Engineer: The target is a restriction alleviation protein of the Lar family: MKLPVCPDCGLPPEFHWKNYTFGSCSGSLKCPNEHYRVQHSYWAGGKNKARHALEQKWAEAVNKIEVKNG

The starting nanobody, numbered sequentially along its chain, is: QVQLVESVGGLVQPGDSLRLSCAASGPYSSSTPMAWFRQVPGKEREFVSHIEWGEPPNYADSVEGRFTISRDSAKRTVYLQMNTLAPEDTAAYYCAAVRRSYEGDDEYFEVSSWGQGTLVTVSS

Analyst: Every structure and change in binding described here is a prediction, not a measurement.

Engineer: Is predicted binding enhanced by mutating the binder with Y59E, E107D and F109T?

Analyst: No, greatly diminished. In the starting design, Y59 in CDR2 makes a backbone hydrogen bond to target K49. In CDR3, E107 hydrogen-bonds to target S26, Q39 and S41, while F109 lies against target S41, Y42 and W43. The variant has no reliable pose, and no single mutation can be blamed.

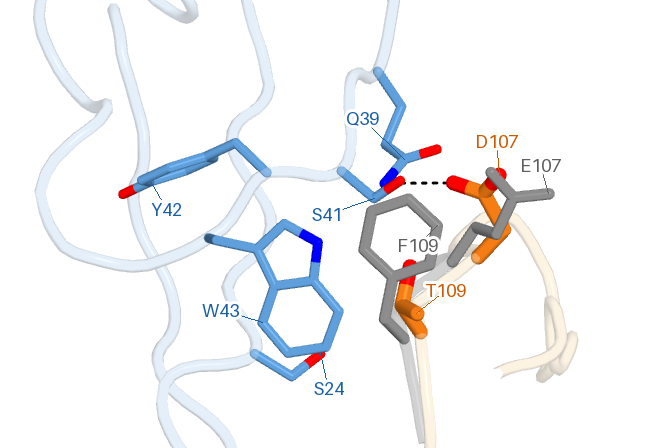
E107D and F109T near target S24, Q39, S41, Y42 and W43, with old side chains gray, new ones orange and target residues blue. The close-ups each come from a single predicted structure, whose polar contacts are dashed; the discussion ignores those that don't recur across predictions.

Engineer: Relative to the template, our best design so far, would Y108I be expected to raise or lower binding?

Analyst: Lower it sharply, most likely. Y108 in CDR3 rests against target Y20, and with isoleucine the complex cannot be modelled confidently. A branched aliphatic side chain may be a poor substitute for a flat ring there.

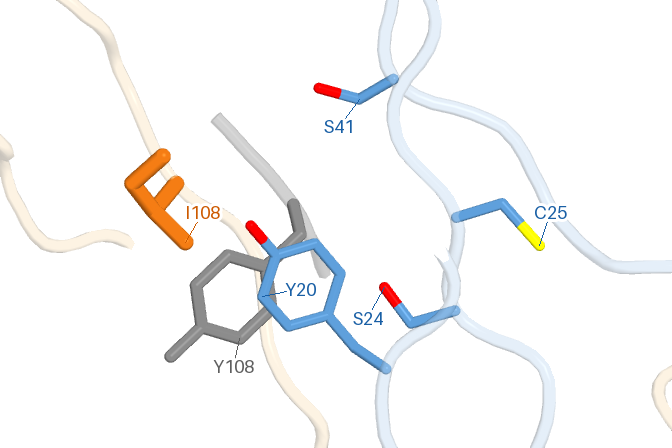
Y108I laid onto the earlier pose, near target Y20, S24, C25 and S41.

Engineer: Is predicted binding diminished in the Y108E variant?

Analyst: Yes, diminished. Glutamate trades the contact with target Y20 for packing and a hydrogen bond at N19. The binder shifts, and its E103 loses hold of target K18 and Y20. This suggests the ring helps seat the loop.

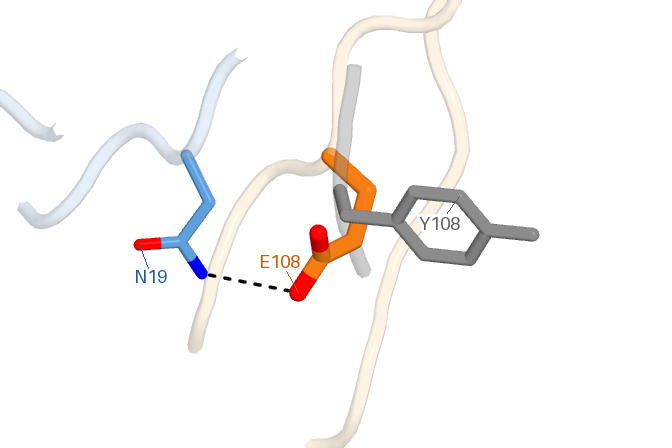
Y108E near target N19, with the old binder laid onto the new pose.

Engineer: How is modelled binding affected by N58W, E107L and Y108N?

Analyst: Very negatively. N58 in CDR2 only grazes target K49, but the other mutations remove the glutamate that bonds to target S41 and the ring against Y20. No dependable pose emerges, and their effects cannot be separated.

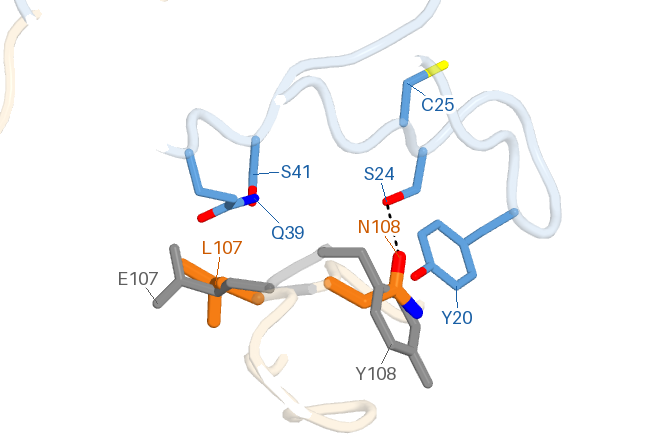
E107L and Y108N near target Y20, S24, C25, Q39 and S41.

Engineer: Is E103R predicted to be a favourable change?

Analyst: No, unfavourable. E103 in CDR3 forms a salt bridge with target K18, and both hydrogen-bonds to and leans on Y20. Arginine finds no lasting contact, and the binder sits differently. A positive charge probably clashes with the lysine's own.

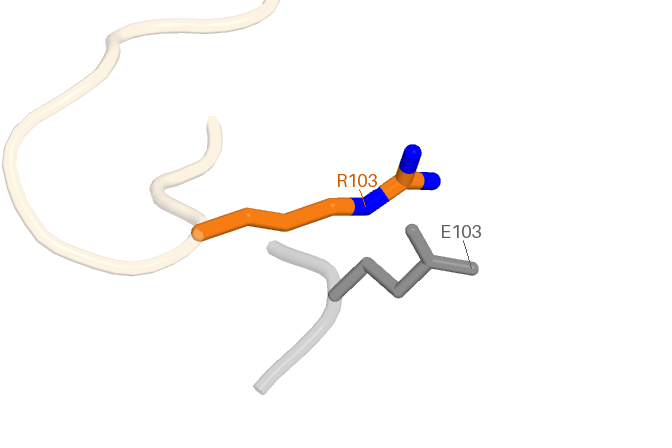
E103R with the old binder laid onto the new pose and no target residue close enough to draw.

Engineer: Is predicted binding enhanced by V111I?

Analyst: Yes, enhanced. V111 in CDR3 has no persistent contact, whereas isoleucine just reaches target F22 and W43. Its extra carbon plausibly fills a little space beside those rings. V111I joins the template.

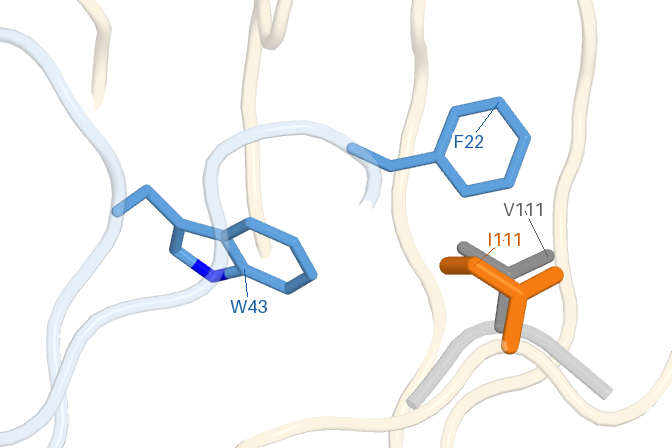
V111I beside target F22 and W43.

Engineer: Would F109L be expected to raise or lower binding?

Analyst: Lower it, most likely. Leucine keeps the backbone hydrogen bond to target S24 and the packing against S41 and W43, but misses Y42. Binder I111 settles against W43, yet that apparently cannot replace the broad phenyl ring.

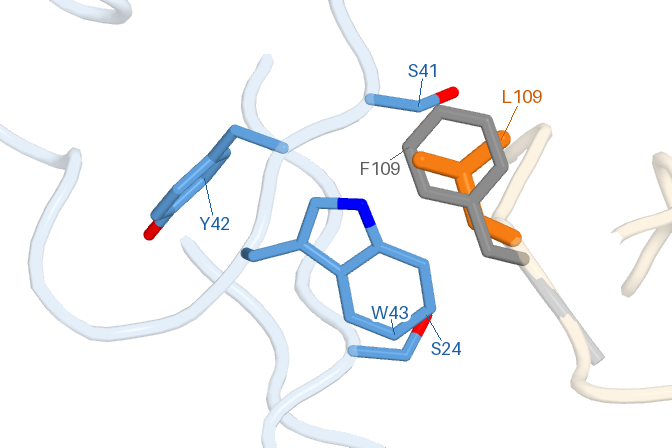
F109L near target S24, S41, Y42 and W43.

Engineer: Is modelled binding diminished in the D106H variant?

Analyst: Yes, diminished. D106 in CDR3 gives up its salt bridge with target R37. Histidine touches target H16, W17, K18 and Y20 and hydrogen-bonds to S26, but the neighbours may pay for it. Binder D105 and E107 lose backbone bonds to target R37 and Q39 respectively, and D105, though now paired with R37 by charge, sits near the like-charged target E34.

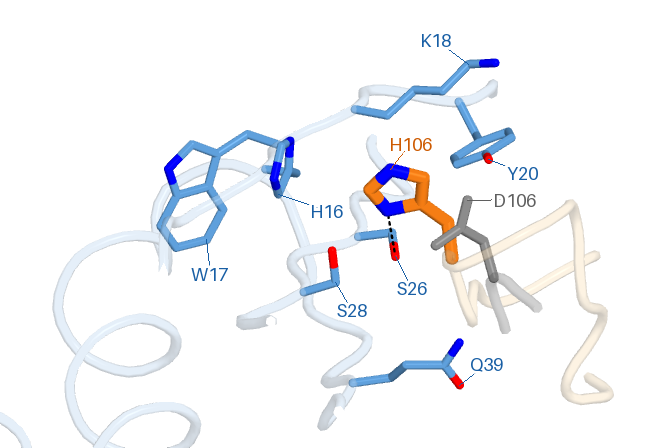
D106H among target H16, W17, K18, Y20, S26, S28 and Q39.

Engineer: How is predicted binding affected by F109P?

Analyst: Very negatively. Proline keeps the backbone bond to target S24 and touches S24, S41 and W43, but Y42 is lost, as is binder E107's side-chain bond to S41. Gains by binder Y59 at target K49 and I111 at W43 do not compensate. Proline's rigid backbone may add to the cost of losing the aromatic ring.

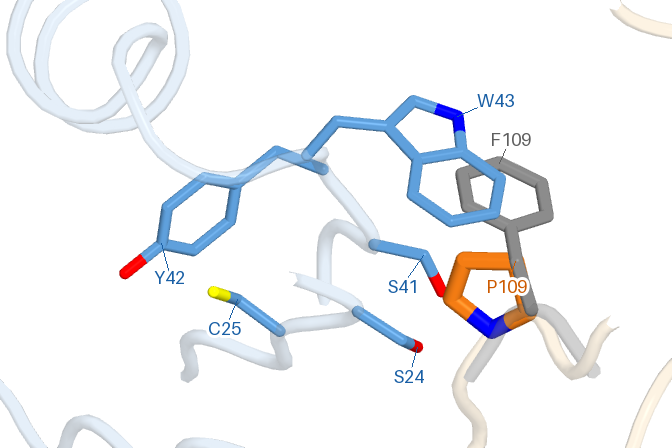
F109P near target S24, C25, S41, Y42 and W43.

Engineer: Are D106Y, E107Y and Y108F together predicted to be favourable?

Analyst: No, strongly unfavourable. Y106 exchanges the salt bridge for packing against target S28, R37 and Q39 and a hydrogen bond to S28. Y107 keeps backbone bonds to target Q39 and S41 but not S26. F108 still meets target Y20, while binder F109 slips off Y42. The loop seems less well seated, with no one mutation clearly responsible.

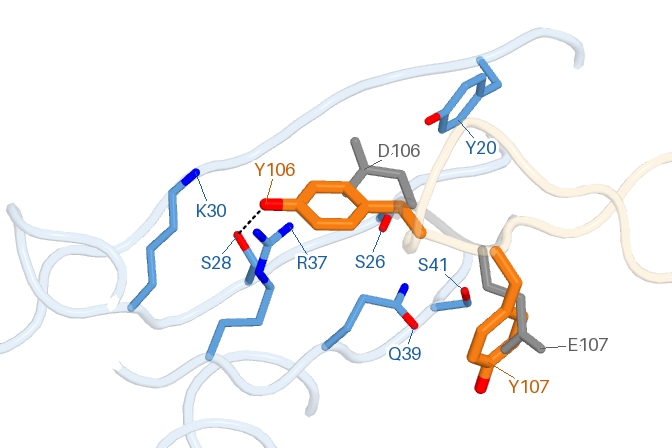
D106Y and E107Y near target Y20, S26, S28, K30, R37, Q39 and S41.

Engineer: Is predicted binding enhanced by E103D, D106Y and E107Y?

Analyst: Yes, enhanced, and all three enter the template. The shorter D103 keeps the contacts with target K18 and Y20. Y106 spreads over target K18, S26, G27, S28 and Q39, hydrogen-bonding to S28, while binder D105 takes over the salt bridge to R37. Y107 keeps backbone bonds to target S26, Q39 and S41. The previous round shares both new tyrosines, so the difference lies in adding D103, keeping Y108, or both.

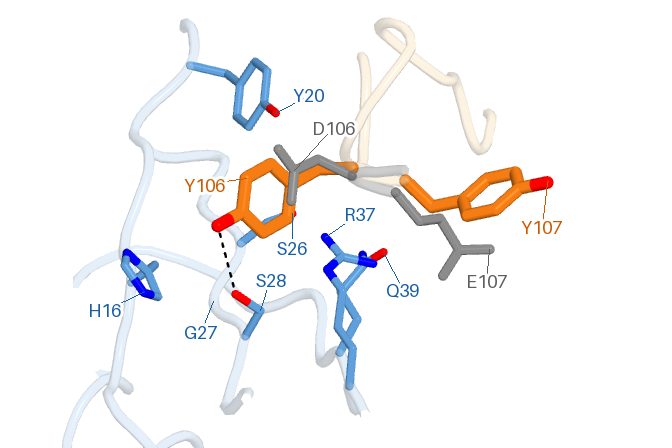
D106Y and E107Y near target H16, Y20, S26, G27, S28, R37 and Q39.

Engineer: Would H50I, Y106N and F109S be expected to raise or lower binding?

Analyst: Lower it, most likely. In CDR2, I50 presses on target W43, which H50 only brushes. N106 hydrogen-bonds to target Y20 and R37 but covers less surface than tyrosine. S109 loses the packing against target S41 and Y42, and binder V98 leaves W43. Thinner packing may explain the combined result.

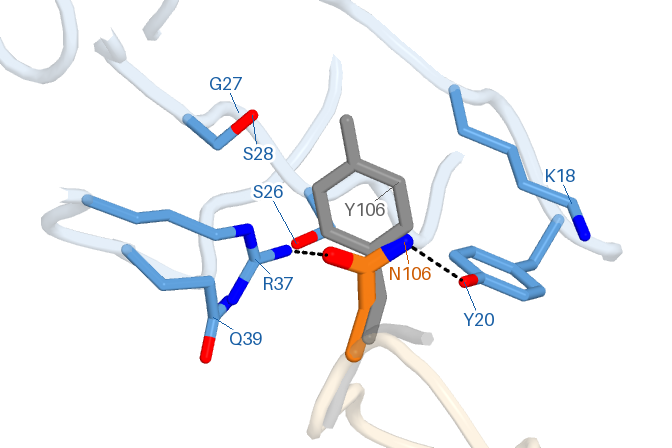
Y106N near target K18, Y20, S26, G27, S28, R37 and Q39.

Engineer: Is predicted binding diminished in the D105E variant?

Analyst: No, it is about the same, and the template keeps D105. The longer glutamate preserves this CDR3 position's backbone bond to target R37 but drops the salt bridge, which therefore seems to contribute little.

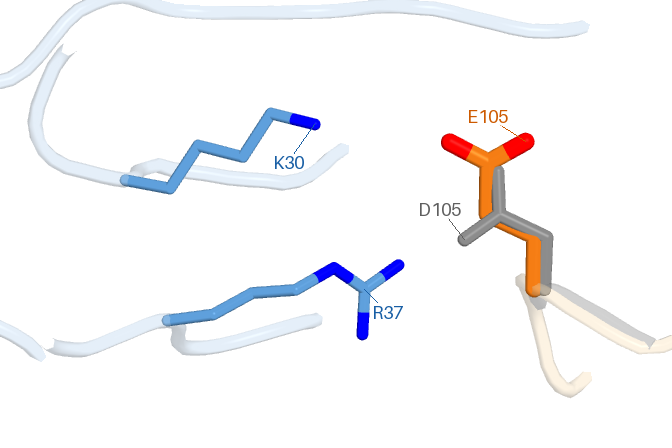
D105E near target K30 and R37.

Engineer: How is modelled binding affected by D103F, Y106R and Y108F?

Analyst: Very negatively, with no trustworthy pose. The mutations remove the acid paired with target K18, put a positive charge near target K18 and R37, and strip the hydroxyl from binder Y108. Any of these could contribute.

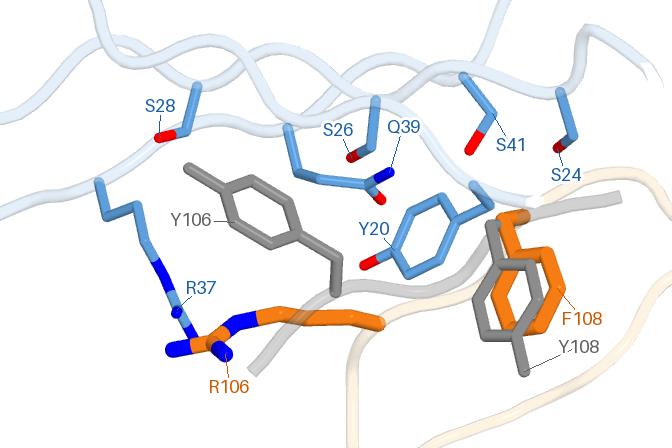
Y106R and Y108F near target Y20, S24, S26, S28, R37, Q39 and S41.

Engineer: Is Y106S predicted to be a favourable change?

Analyst: Neutral, neither favourable nor harmful, so Y106 stays. Serine gives up most of the ring's packing but hydrogen-bonds to target R37 and touches Q39, while binder D105 gains a salt bridge with target K18. These polar contacts perhaps offset the loss.

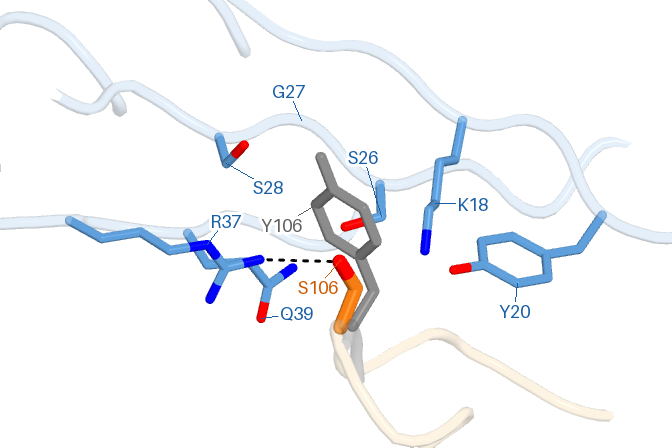
Y106S near target K18, Y20, S26, G27, S28, R37 and Q39.

Engineer: Is predicted binding enhanced by V98G?

Analyst: No, greatly diminished. V98 in CDR3 sits against target W43, and glycine has no side chain to do so. Binder F109 also loses target Y42, so the valine probably both covers the tryptophan and braces the loop.

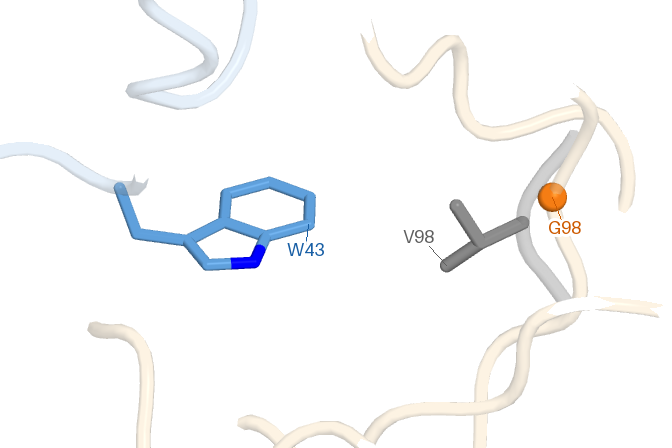
V98G beside target W43.

Engineer: Would Y106G be expected to raise or lower binding?

Analyst: Lower it, most likely. Glycine only skims target Y20, S26, R37 and Q39. It offers neither tyrosine's packing nor serine's hydrogen bond, and may also loosen the loop.

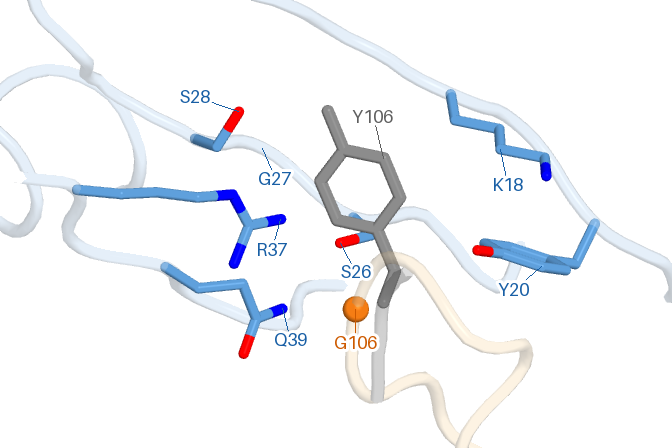
Y106G near target K18, Y20, S26, G27, S28, R37 and Q39.

Engineer: Is predicted binding diminished in the Y106I variant?

Analyst: Yes, greatly. Isoleucine contacts only target Q39 and cannot hydrogen-bond to S28. Binder Y107 gains packing against target S41, but F109 loses Y42. A branched, nonpolar side chain appears to suit this largely polar patch badly.

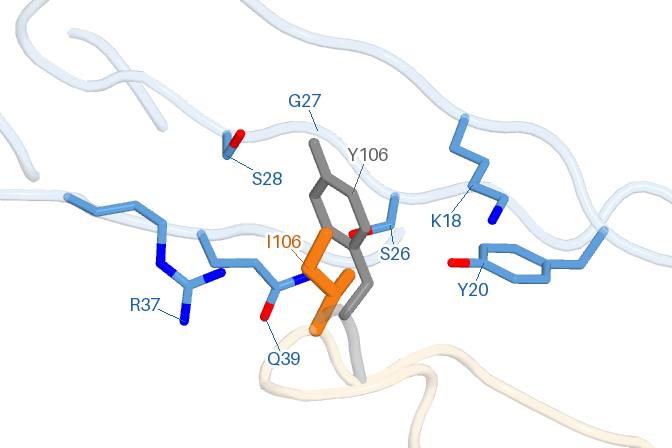
Y106I near target K18, Y20, S26, G27, S28, R37 and Q39.

Engineer: How is modelled binding affected by P33I?

Analyst: Positively, and it joins the template. Neither proline nor isoleucine at this CDR1 position makes a sustained contact with the target, so the contacts do not explain the gain.

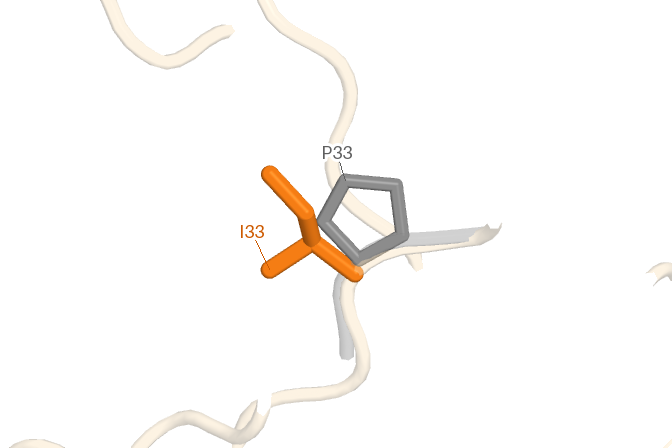
P33I, with no target residue close enough to draw.

Engineer: Which design comes out best overall?

Analyst: The one carrying P33I, E103D, D106Y, E107Y and V111I. It has a confidently modelled interface and is predicted to bind far better than the start: QVQLVESVGGLVQPGDSLRLSCAASGPYSSSTIMAWFRQVPGKEREFVSHIEWGEPPNYADSVEGRFTISRDSAKRTVYLQMNTLAPEDTAAYYCAAVRRSYDGDYYYFEISSWGQGTLVTVSS

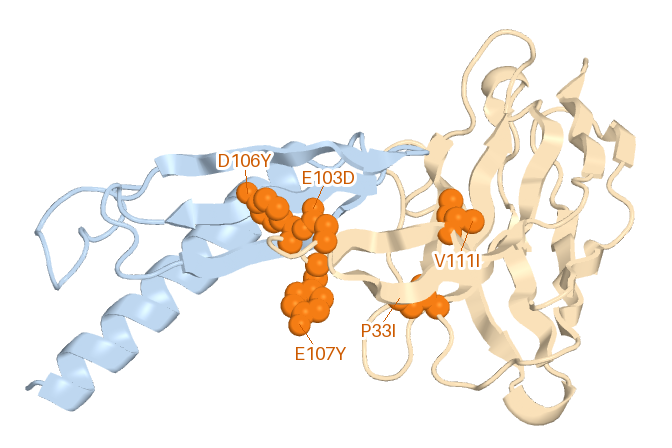
The whole final complex, with the target pale blue, the binder pale orange and side chains that differ from the start as orange spheres.

Engineer: What does this target want from a binder?

Analyst: The predictions favour a hydrophobic enclosure for target W43, built from binder V98, F109 and I111 with framework F37 and F47, plus a hydrogen bond from H50. Phenylalanine is preferred at 109, where it also reaches target Y42, and isoleucine over valine at 111. Framework R45 and W114 cover target F22, while D61 and E64 pair with K49, though none is tested by mutation.

Along the target's strands, they favour CDR3 backbone bonds from 105, 107 and 109 to target R37, S26, Q39, S41 and S24. They also favour an acid at binder 103 for target K18, and tyrosine at 108 against target Y20. Position 106 does about equally well with tyrosine or serine, both able to hydrogen-bond, and 105 accepts either acid. Tyrosine at 107 is supported only in combination, and isoleucine at 33 is favoured for no evident reason.

The changes to avoid, by these predictions, are reversing the charge at 103, removing the rings at 108 or 109, deleting the side chain at 98, and placing glycine, isoleucine or histidine at 106. Extra contacts at one position do not appear to help when they unseat the rest of the loop.